# Fitting a minibinder to Rru_A3472

The starting design is a 75-residue helical minibinder that rests its second and third helices against the nucleoid-associated protein Rru_A3472.

Target: MKNIGQMLKQAQQLQTRMAEVQEELKAMDVSGQSAAGMCVVTLDGKGGVRSIKIDPSLVDPKETEVMEDLIVAAFNDAKAKVDEMVKEKMSELTGGLKLPPGMSLPF

Starting binder: SNPWSVEEILEVIENPFDHTFLQIYVALKSAAQKLLSESDDEEEKKELTEDLEILDRKIEEIMEKAYQAWKAKNQ

Folding the sequences together gives this model.
């Protein structure tokens, strides 16, 4: 037996909690690295880029591909950490929620 | 204000949470409308009408947000 009002209340509560979590994630700093810490990328919990730090020894104007690859590696390291933290937070939010049939949260 | 249908907004909406909640609220609205049309219970009809008012506001909020985001990106 469906209870529209109960489902609506649960959806509104989840939507509000999601907005609160999004603000919490935005306040976080998550760092990834490559080249034994010579390249560091810092993201917020929503994946926004805060900073990139590159050791000057990695900078060669005639061989930029090495630096680019190390930035990509550091970025991917940071993103993996963000994804795991987001996954944990979202798992805490979805415990006990019942969605309408055929629907799921995007995480 | 937004001239687009729910279906048109769903094609352009980029925020995955807003996409999901729009679908949830639209599904709940459809179910509530069906139950309202079939109900003989005045208390149930009042509750469903109140739920539909909330659902309409939630749907409108998401659709307007998505339309304004699309408009800003495509100007």
């Amino acid at each position: 037996m469906k209870n529209i009002g109960q489902m609506l209340k649960q959806a509104q509560q989840l939507q509000t909690r999601m907005a609160e979590v999004q603000e919490e994630l935005k306040a976080m700093d998550v760092s990834g690295q490559s080249a034994a810490g010579m390249c560091v990328v810092t993201l917020d919990g929503k994946g926004g880029v805060r900073s990139i730090k590159i050791d000057p020894s990695l900078v060669d104007p005639k061989e930029t591909e090495v630096m680019e690859d190390l930035i990509v590696a550091a970025f991917n390291d940071a993103k993996a950490k963000v994804d795991e933290m987001v996954k944990e937070k979202m798992s805490e939010l979805t415990g006990g929620l019942k969605l309408p049939p055929g629907m799921s949260l995007p995480f | 204000s937004n001239p687009w249908s729910v279906e048109e907004i769903l094609e352009v909406i980029e925020n995955p949470f807003d996409h999901t909640f729009l679908q949830i609220y639209v599904a709940l609205k459809s179910a509530a409308q069906k139950l309202l049309s079939e109900s003989d219970d005045e208390e149930e009809k009042k509750e469903l009408t109140e739920d539909l008012e909330i659902l309409d506001r939630k749907i409108e909020e998401i659709m307007e947000k998505a339309y304004q985001a699309w408009k800003a990106k495509n100007q």

On helix 2, the binder's F17, F21, Y25 and L28 follow a target helix from Q22 back to M7, while P16, T20 and I24 face the target's C-terminal loop. Helix 3 covers target I4, L8 and Q12.

All structures and changes in binding here are computed, not measured. Each design is compared with the template, the best binder so far. Residues belong to the binder unless marked as the target's.

## Helix 2 and its neighbors

Would A27→G with D41→S count as affinity maturation?

Result: No, predicted affinity stays flat. Position 27 only grazes target M103 with either residue, and loop position 41 makes no lasting contact. F17 trades target P106 and F107 for V21, L25 and M90, with no net benefit.

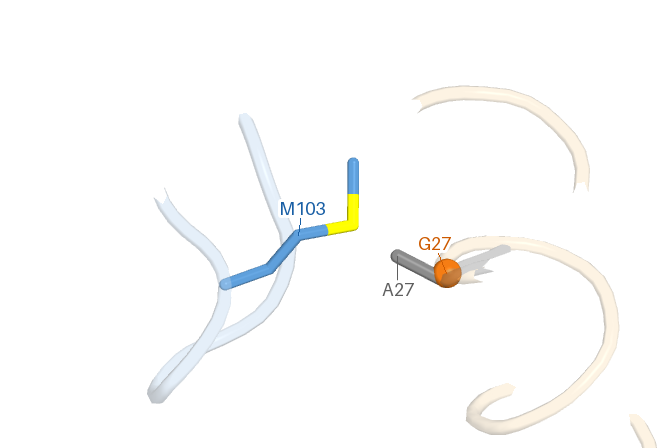
A27→G beside target M103, with the old side chain gray, the new one orange and target residues blue. These views use one predicted model apiece and draw its polar contacts as dashes; the text goes by what most predictions agree on, which may be fewer bonds.

Do F21→W and D51→G weaken or strengthen the grip?

Result: They weaken the predicted grip greatly, leaving no reliable pose. Tryptophan may be too bulky for F21's place against target L14, Q15 and M18. Glycine also removes the side chain that hydrogen-bonds to the backbone of target G5.

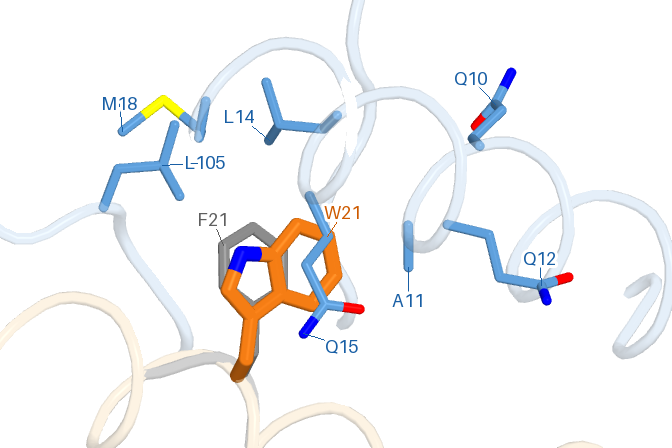
F21→W, overlaid on the earlier pose, near target L14, Q15 and M18.

Imagine the template with A27→G and Q33→E. How would its affinity compare?

Result: Comparable, by prediction. Glycine again just brushes target M103, and neither glutamine nor glutamate at 33 holds on to the target. Both positions look peripheral.

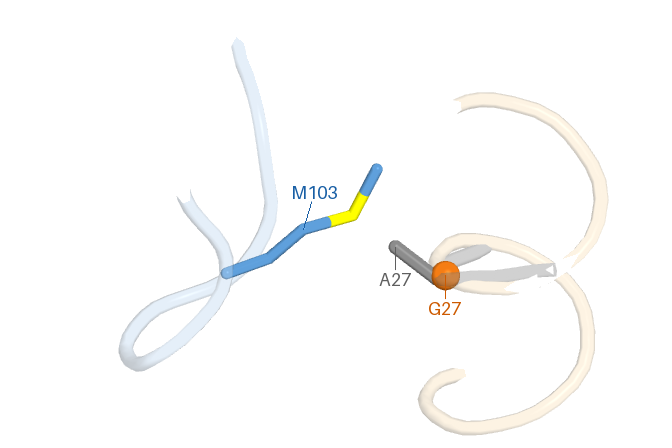
A27→G beside target M103, with the old binder overlaid on the new pose.

Would Y25→F with D51→N mature affinity?

Result: No, computed affinity holds level. Phenylalanine keeps the packing on target L8, A11 and Q15 but cannot hydrogen-bond to Q15. N51 retains target L8, losing I4 and the bond to G5. Neither hydrogen bond appears essential.

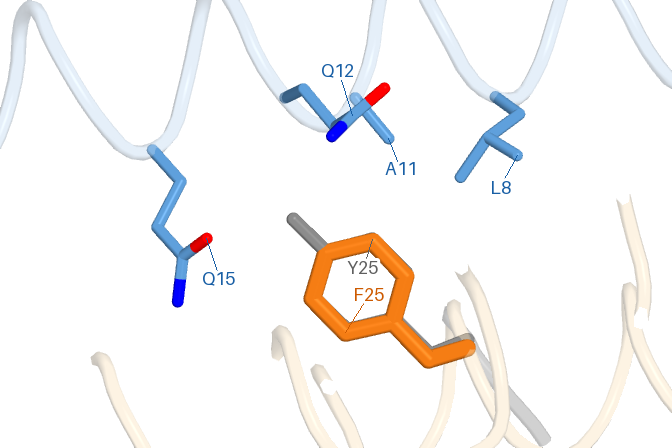
Y25→F among target L8, A11, Q12 and Q15.

Do F17→V and I62→W loosen or tighten the hold?

Result: They loosen it in the model. F17 spans target M18, Q22, P106 and F107, while the shorter valine reaches only F107. W62 adds packing on target Q15, apparently too little to compensate.

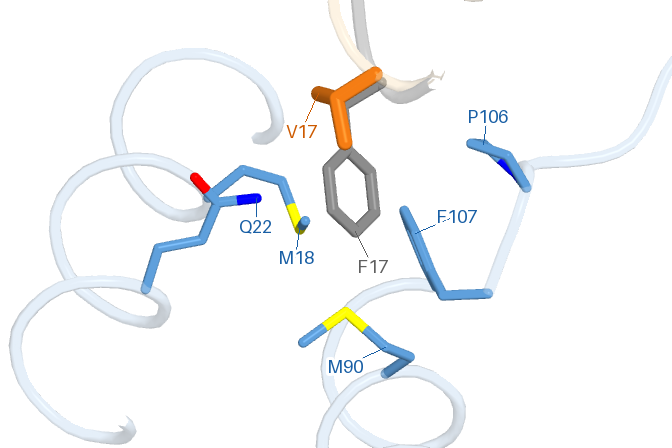
F17→V near target M18, Q22, P106 and F107.

Picture a binder differing only by P16→I and A32→W. How does it compare?

Result: Predicted affinity is far lower, and the pose is uncertain. Isoleucine replaces a rigid proline lying on target P106, and tryptophan puts a large ring where alanine skims target I4. Either could upset the fit.

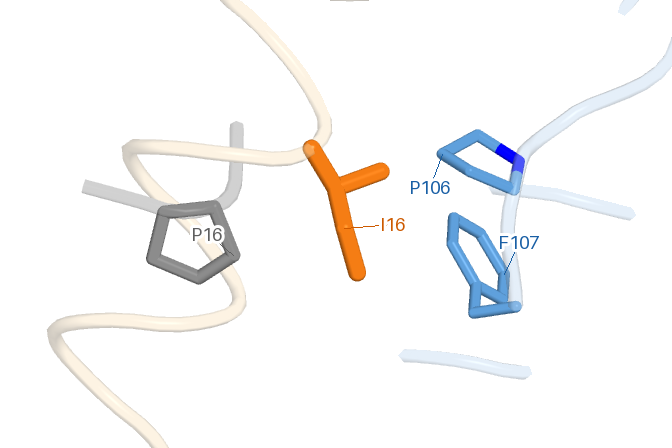
P16→I beside target P106 and F107.

## Around target I4, M7 and M103

Is L28→M with A32→Q a maturing change?

Result: No, it erodes predicted affinity. M28 keeps target M7 and L8 and adds P100, while Q32 now packs on target I4. The added contacts don't explain the decline, though burying a polar amide against isoleucine could be costly.

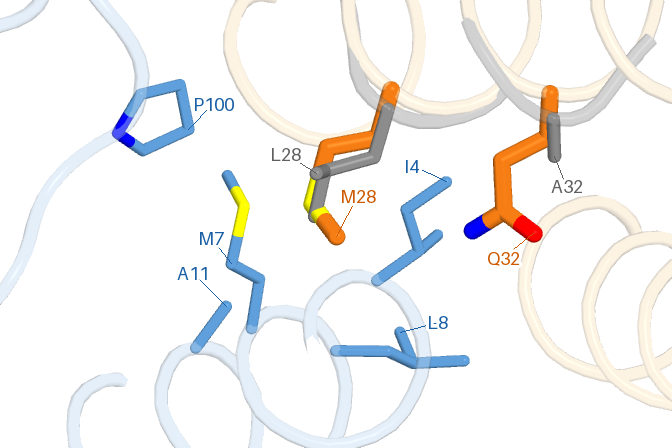
L28→M and A32→Q near target I4, M7, L8 and P100.

What do A27→K and A32→F do to the grip?

Result: They weaken it, as computed. K27 lies against target M103, and F32 against target I4 and L8, where the alanines hardly reach. Even a hydrophobic replacement at 32 comes with a loss, hinting that space is limited.

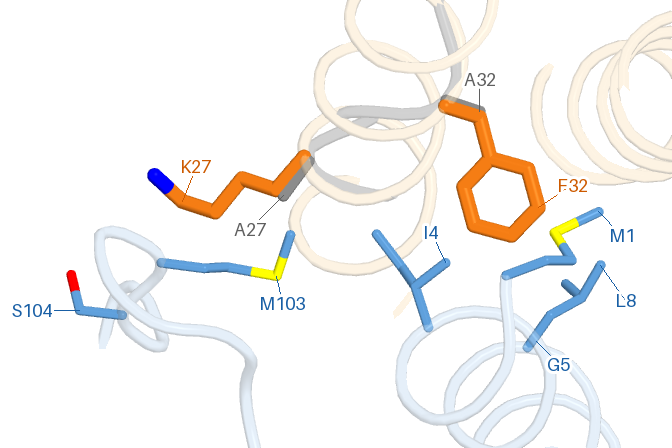
A32→F and A27→K near target I4, L8 and M103, with the old binder overlaid.

Suppose the template carries F21→W and A32→L. Where does affinity land?

Result: Far lower in the prediction, with no dependable pose. Both designs with W21 lose their footing, and every enlargement of A32 accompanies a decline. Crowding against target L14, M18 or I4 is plausible, but neither swap is tested alone.

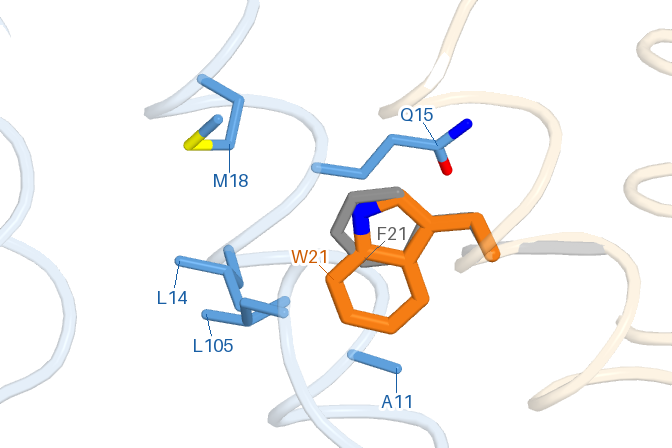
F21→W, overlaid on the earlier pose, near target A11, L14, Q15 and M18.

Would A27→D with L28→M mature affinity?

Result: No, modelled affinity is about the same. D27 loses the faint touch on target M103, while M28 covers target M7 and L8 as leucine does. Methionine seems tolerated, making Q32 the likelier burden in the earlier pairing.

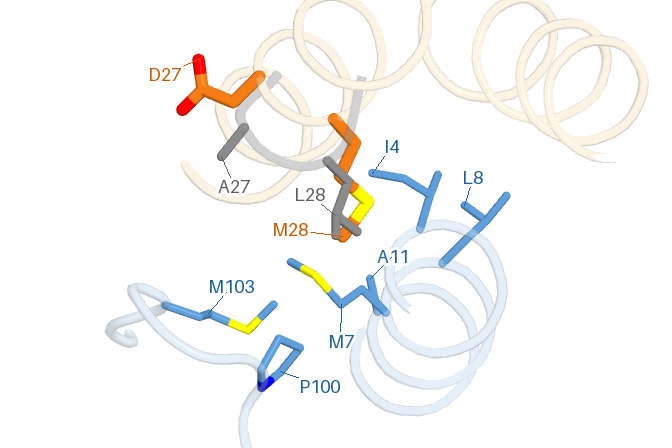
L28→M and A27→D near target M7, L8 and M103.

Do I24→A and A31→V weaken or strengthen the grip?

Result: Neither, the predicted grip is essentially unchanged. A24 still meets target M103, which F21 now reaches too, and V31 settles against target I4. These additions may offset contacts lost by T20 and D51.

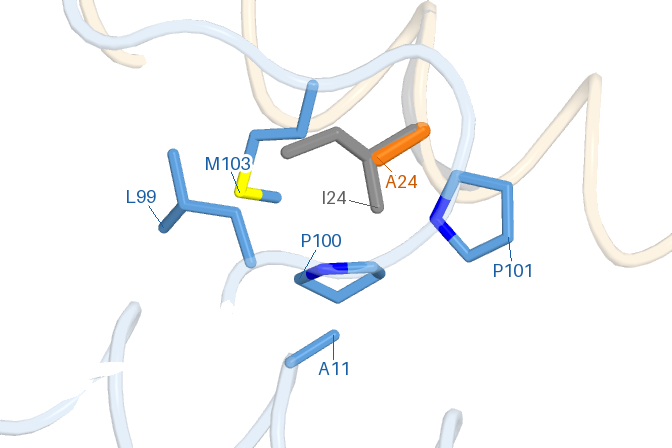
I24→A near target A11, P100 and M103.

## Along the target helix and C-terminal loop

Imagine a version with F21→M and Q23→K. How would it compare?

Result: Much higher predicted affinity, and it becomes the template. M21 keeps target L14, Q15 and M18 and adds A11, perhaps because a flexible chain follows the helix better than a ring. Where Q23 only skims target M103, K23 packs on target P106 and hydrogen-bonds to its backbone.

The pose shifts as well. F17 leaves the target's loop for V21 and L25, joining a hydrophobic pocket that includes target V86, M90 and L93, and N15 hydrogen-bonds to target Q22. The two swaps share the credit.

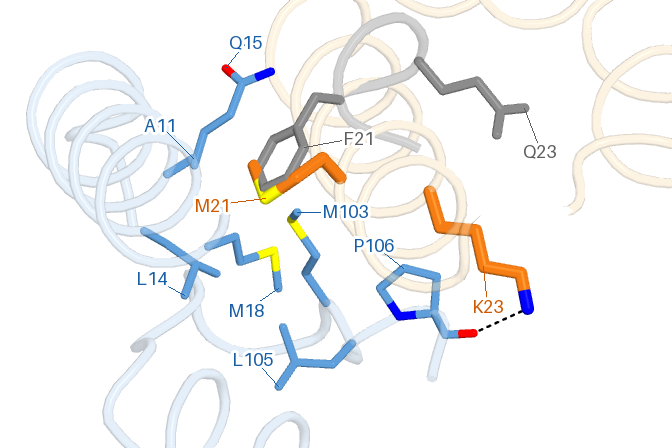
F21→M and Q23→K near target A11, L14, Q15, M18 and P106.

Would F17→A with D51→N mature this template further?

Result: No, predicted affinity falls. Alanine keeps only target M18 from F17's pocket, the pose moves, and N15 loses its bond to target Q22. N51 drops the bond to target G5, but that swap seemed harmless earlier, so the missing ring is the likelier cause.

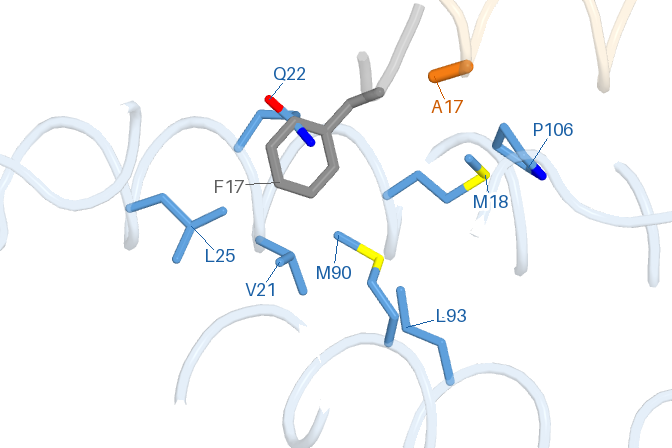
F17→A near target M18, V21, L25, M90 and L93.

Do L28→Q and K58→E loosen or tighten the hold?

Result: Neither, the computed hold barely moves. Q28 gives up target M103 but stays on M7 and hydrogen-bonds to its backbone. E58 replaces packing on target Q12 with a hydrogen bond. Polar groups seem acceptable here when they find partners.

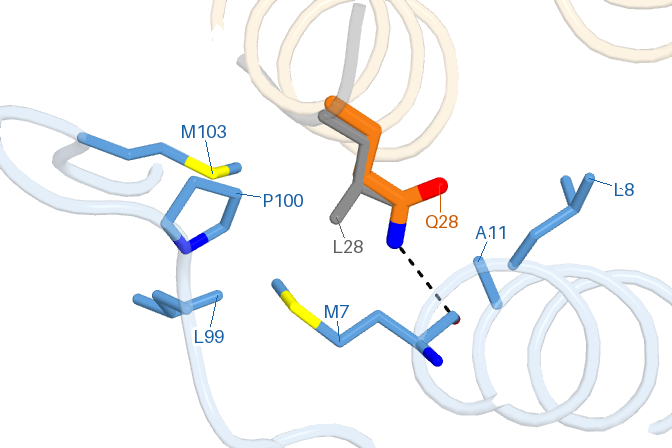
L28→Q near target M7, L8 and M103.

Picture the template with A31→Y and L35→D. How does it fare?

Result: Predicted affinity is higher, and this is the new template. A31 hardly touches the target, whereas tyrosine is long enough to lie on target M103 and hydrogen-bond to the backbone of S104. D35 surrenders leucine's packing on target I4 and only brushes K2 and I4. The contacts point to Y31, though the pair is never separated.

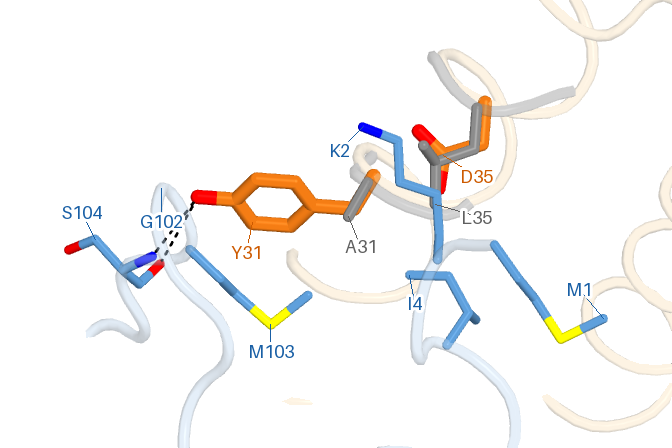
A31→Y and L35→D near target K2, I4, M103 and S104.

Is F17→Y with Y25→T a maturing change?

Result: No, it sharply erodes predicted affinity, and no trustworthy pose emerges. Tyrosine would bring a hydroxyl into F17's largely hydrophobic pocket, while threonine removes the ring covering target L8, A11 and Q15. Either might be responsible.

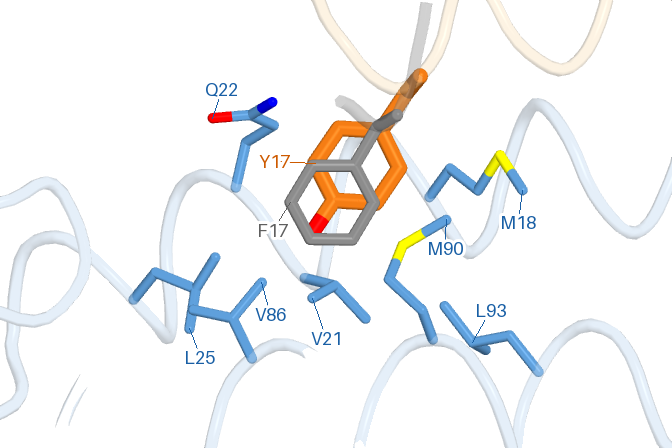
F17→Y among target M18, V21, L25, V86, M90 and L93.

How do M21→N and I24→K affect the grip?

Result: They weaken it greatly in the model, which finds no convincing pose. Asparagine puts a short polar group where methionine meets target L14 and M18, and lysine brings charge to I24's place against target F107. Both probably suit these oily surfaces poorly.

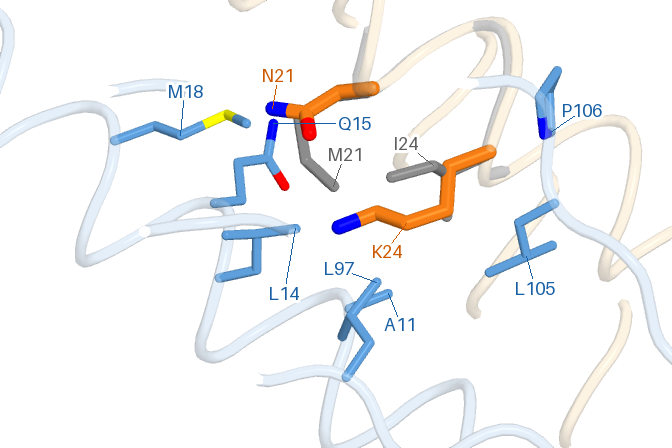
I24→K and M21→N, overlaid on the earlier pose, near target L14, M18, L105 and P106.

Suppose only P16→A and I62→V are swapped. How does affinity compare?

Result: Far lower, as predicted. P16 rests on target V86, but A16 meets target P106 in a shifted pose. F17 loses target V21 and Q22, and N15 its hydrogen bond. Position 62 merely grazes target Q15 either way, so proline may be what holds the start of helix 2 in place.

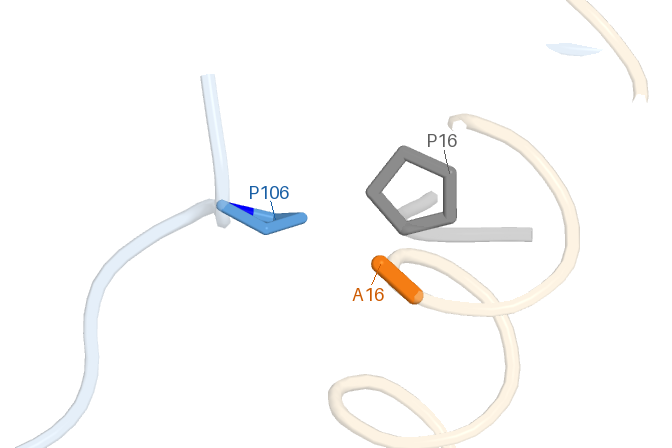
P16→A beside target P106, with the old binder overlaid on the new pose.

## The whole interface

The best design carries F21→M, Q23→K, A31→Y and L35→D. It has a confidently modelled interface and is predicted to bind far better than the start.

Final binder: SNPWSVEEILEVIENPFDHTMLKIYVALKSYAQKDLSESDDEEEKKELTEDLEILDRKIEEIMEKAYQAWKAKNQ

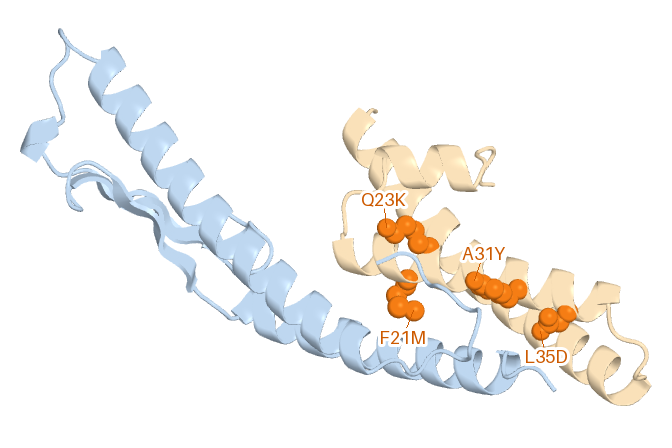
The final complex, with the target pale blue, the binder pale orange and changed side chains as orange spheres.

The predictions favor a hydrophobic spine on helix 2: phenylalanine at 17 for the pocket around target M18, L25 and M90, flexible methionine at 21 against target L14, and an aromatic ring at 25 over target L8 and A11. Along the target's loop, they favor long side chains that both pack and hydrogen-bond to backbone, with K23 reaching target P106 and Y31 reaching M103 and S104. On helix 3, L48, D51, I54 and L55 cover target I4 and L8.

Proline at 16 and alanine at 32 look worth keeping, while 27, 28, 33, 41 and 58 appear more forgiving. Since swaps come in pairs, the cautions are inferences: avoid small or hydroxyl-bearing residues at 17, tryptophan or short polar residues at 21, charge at 24, losing the ring at 25, and added bulk at 32.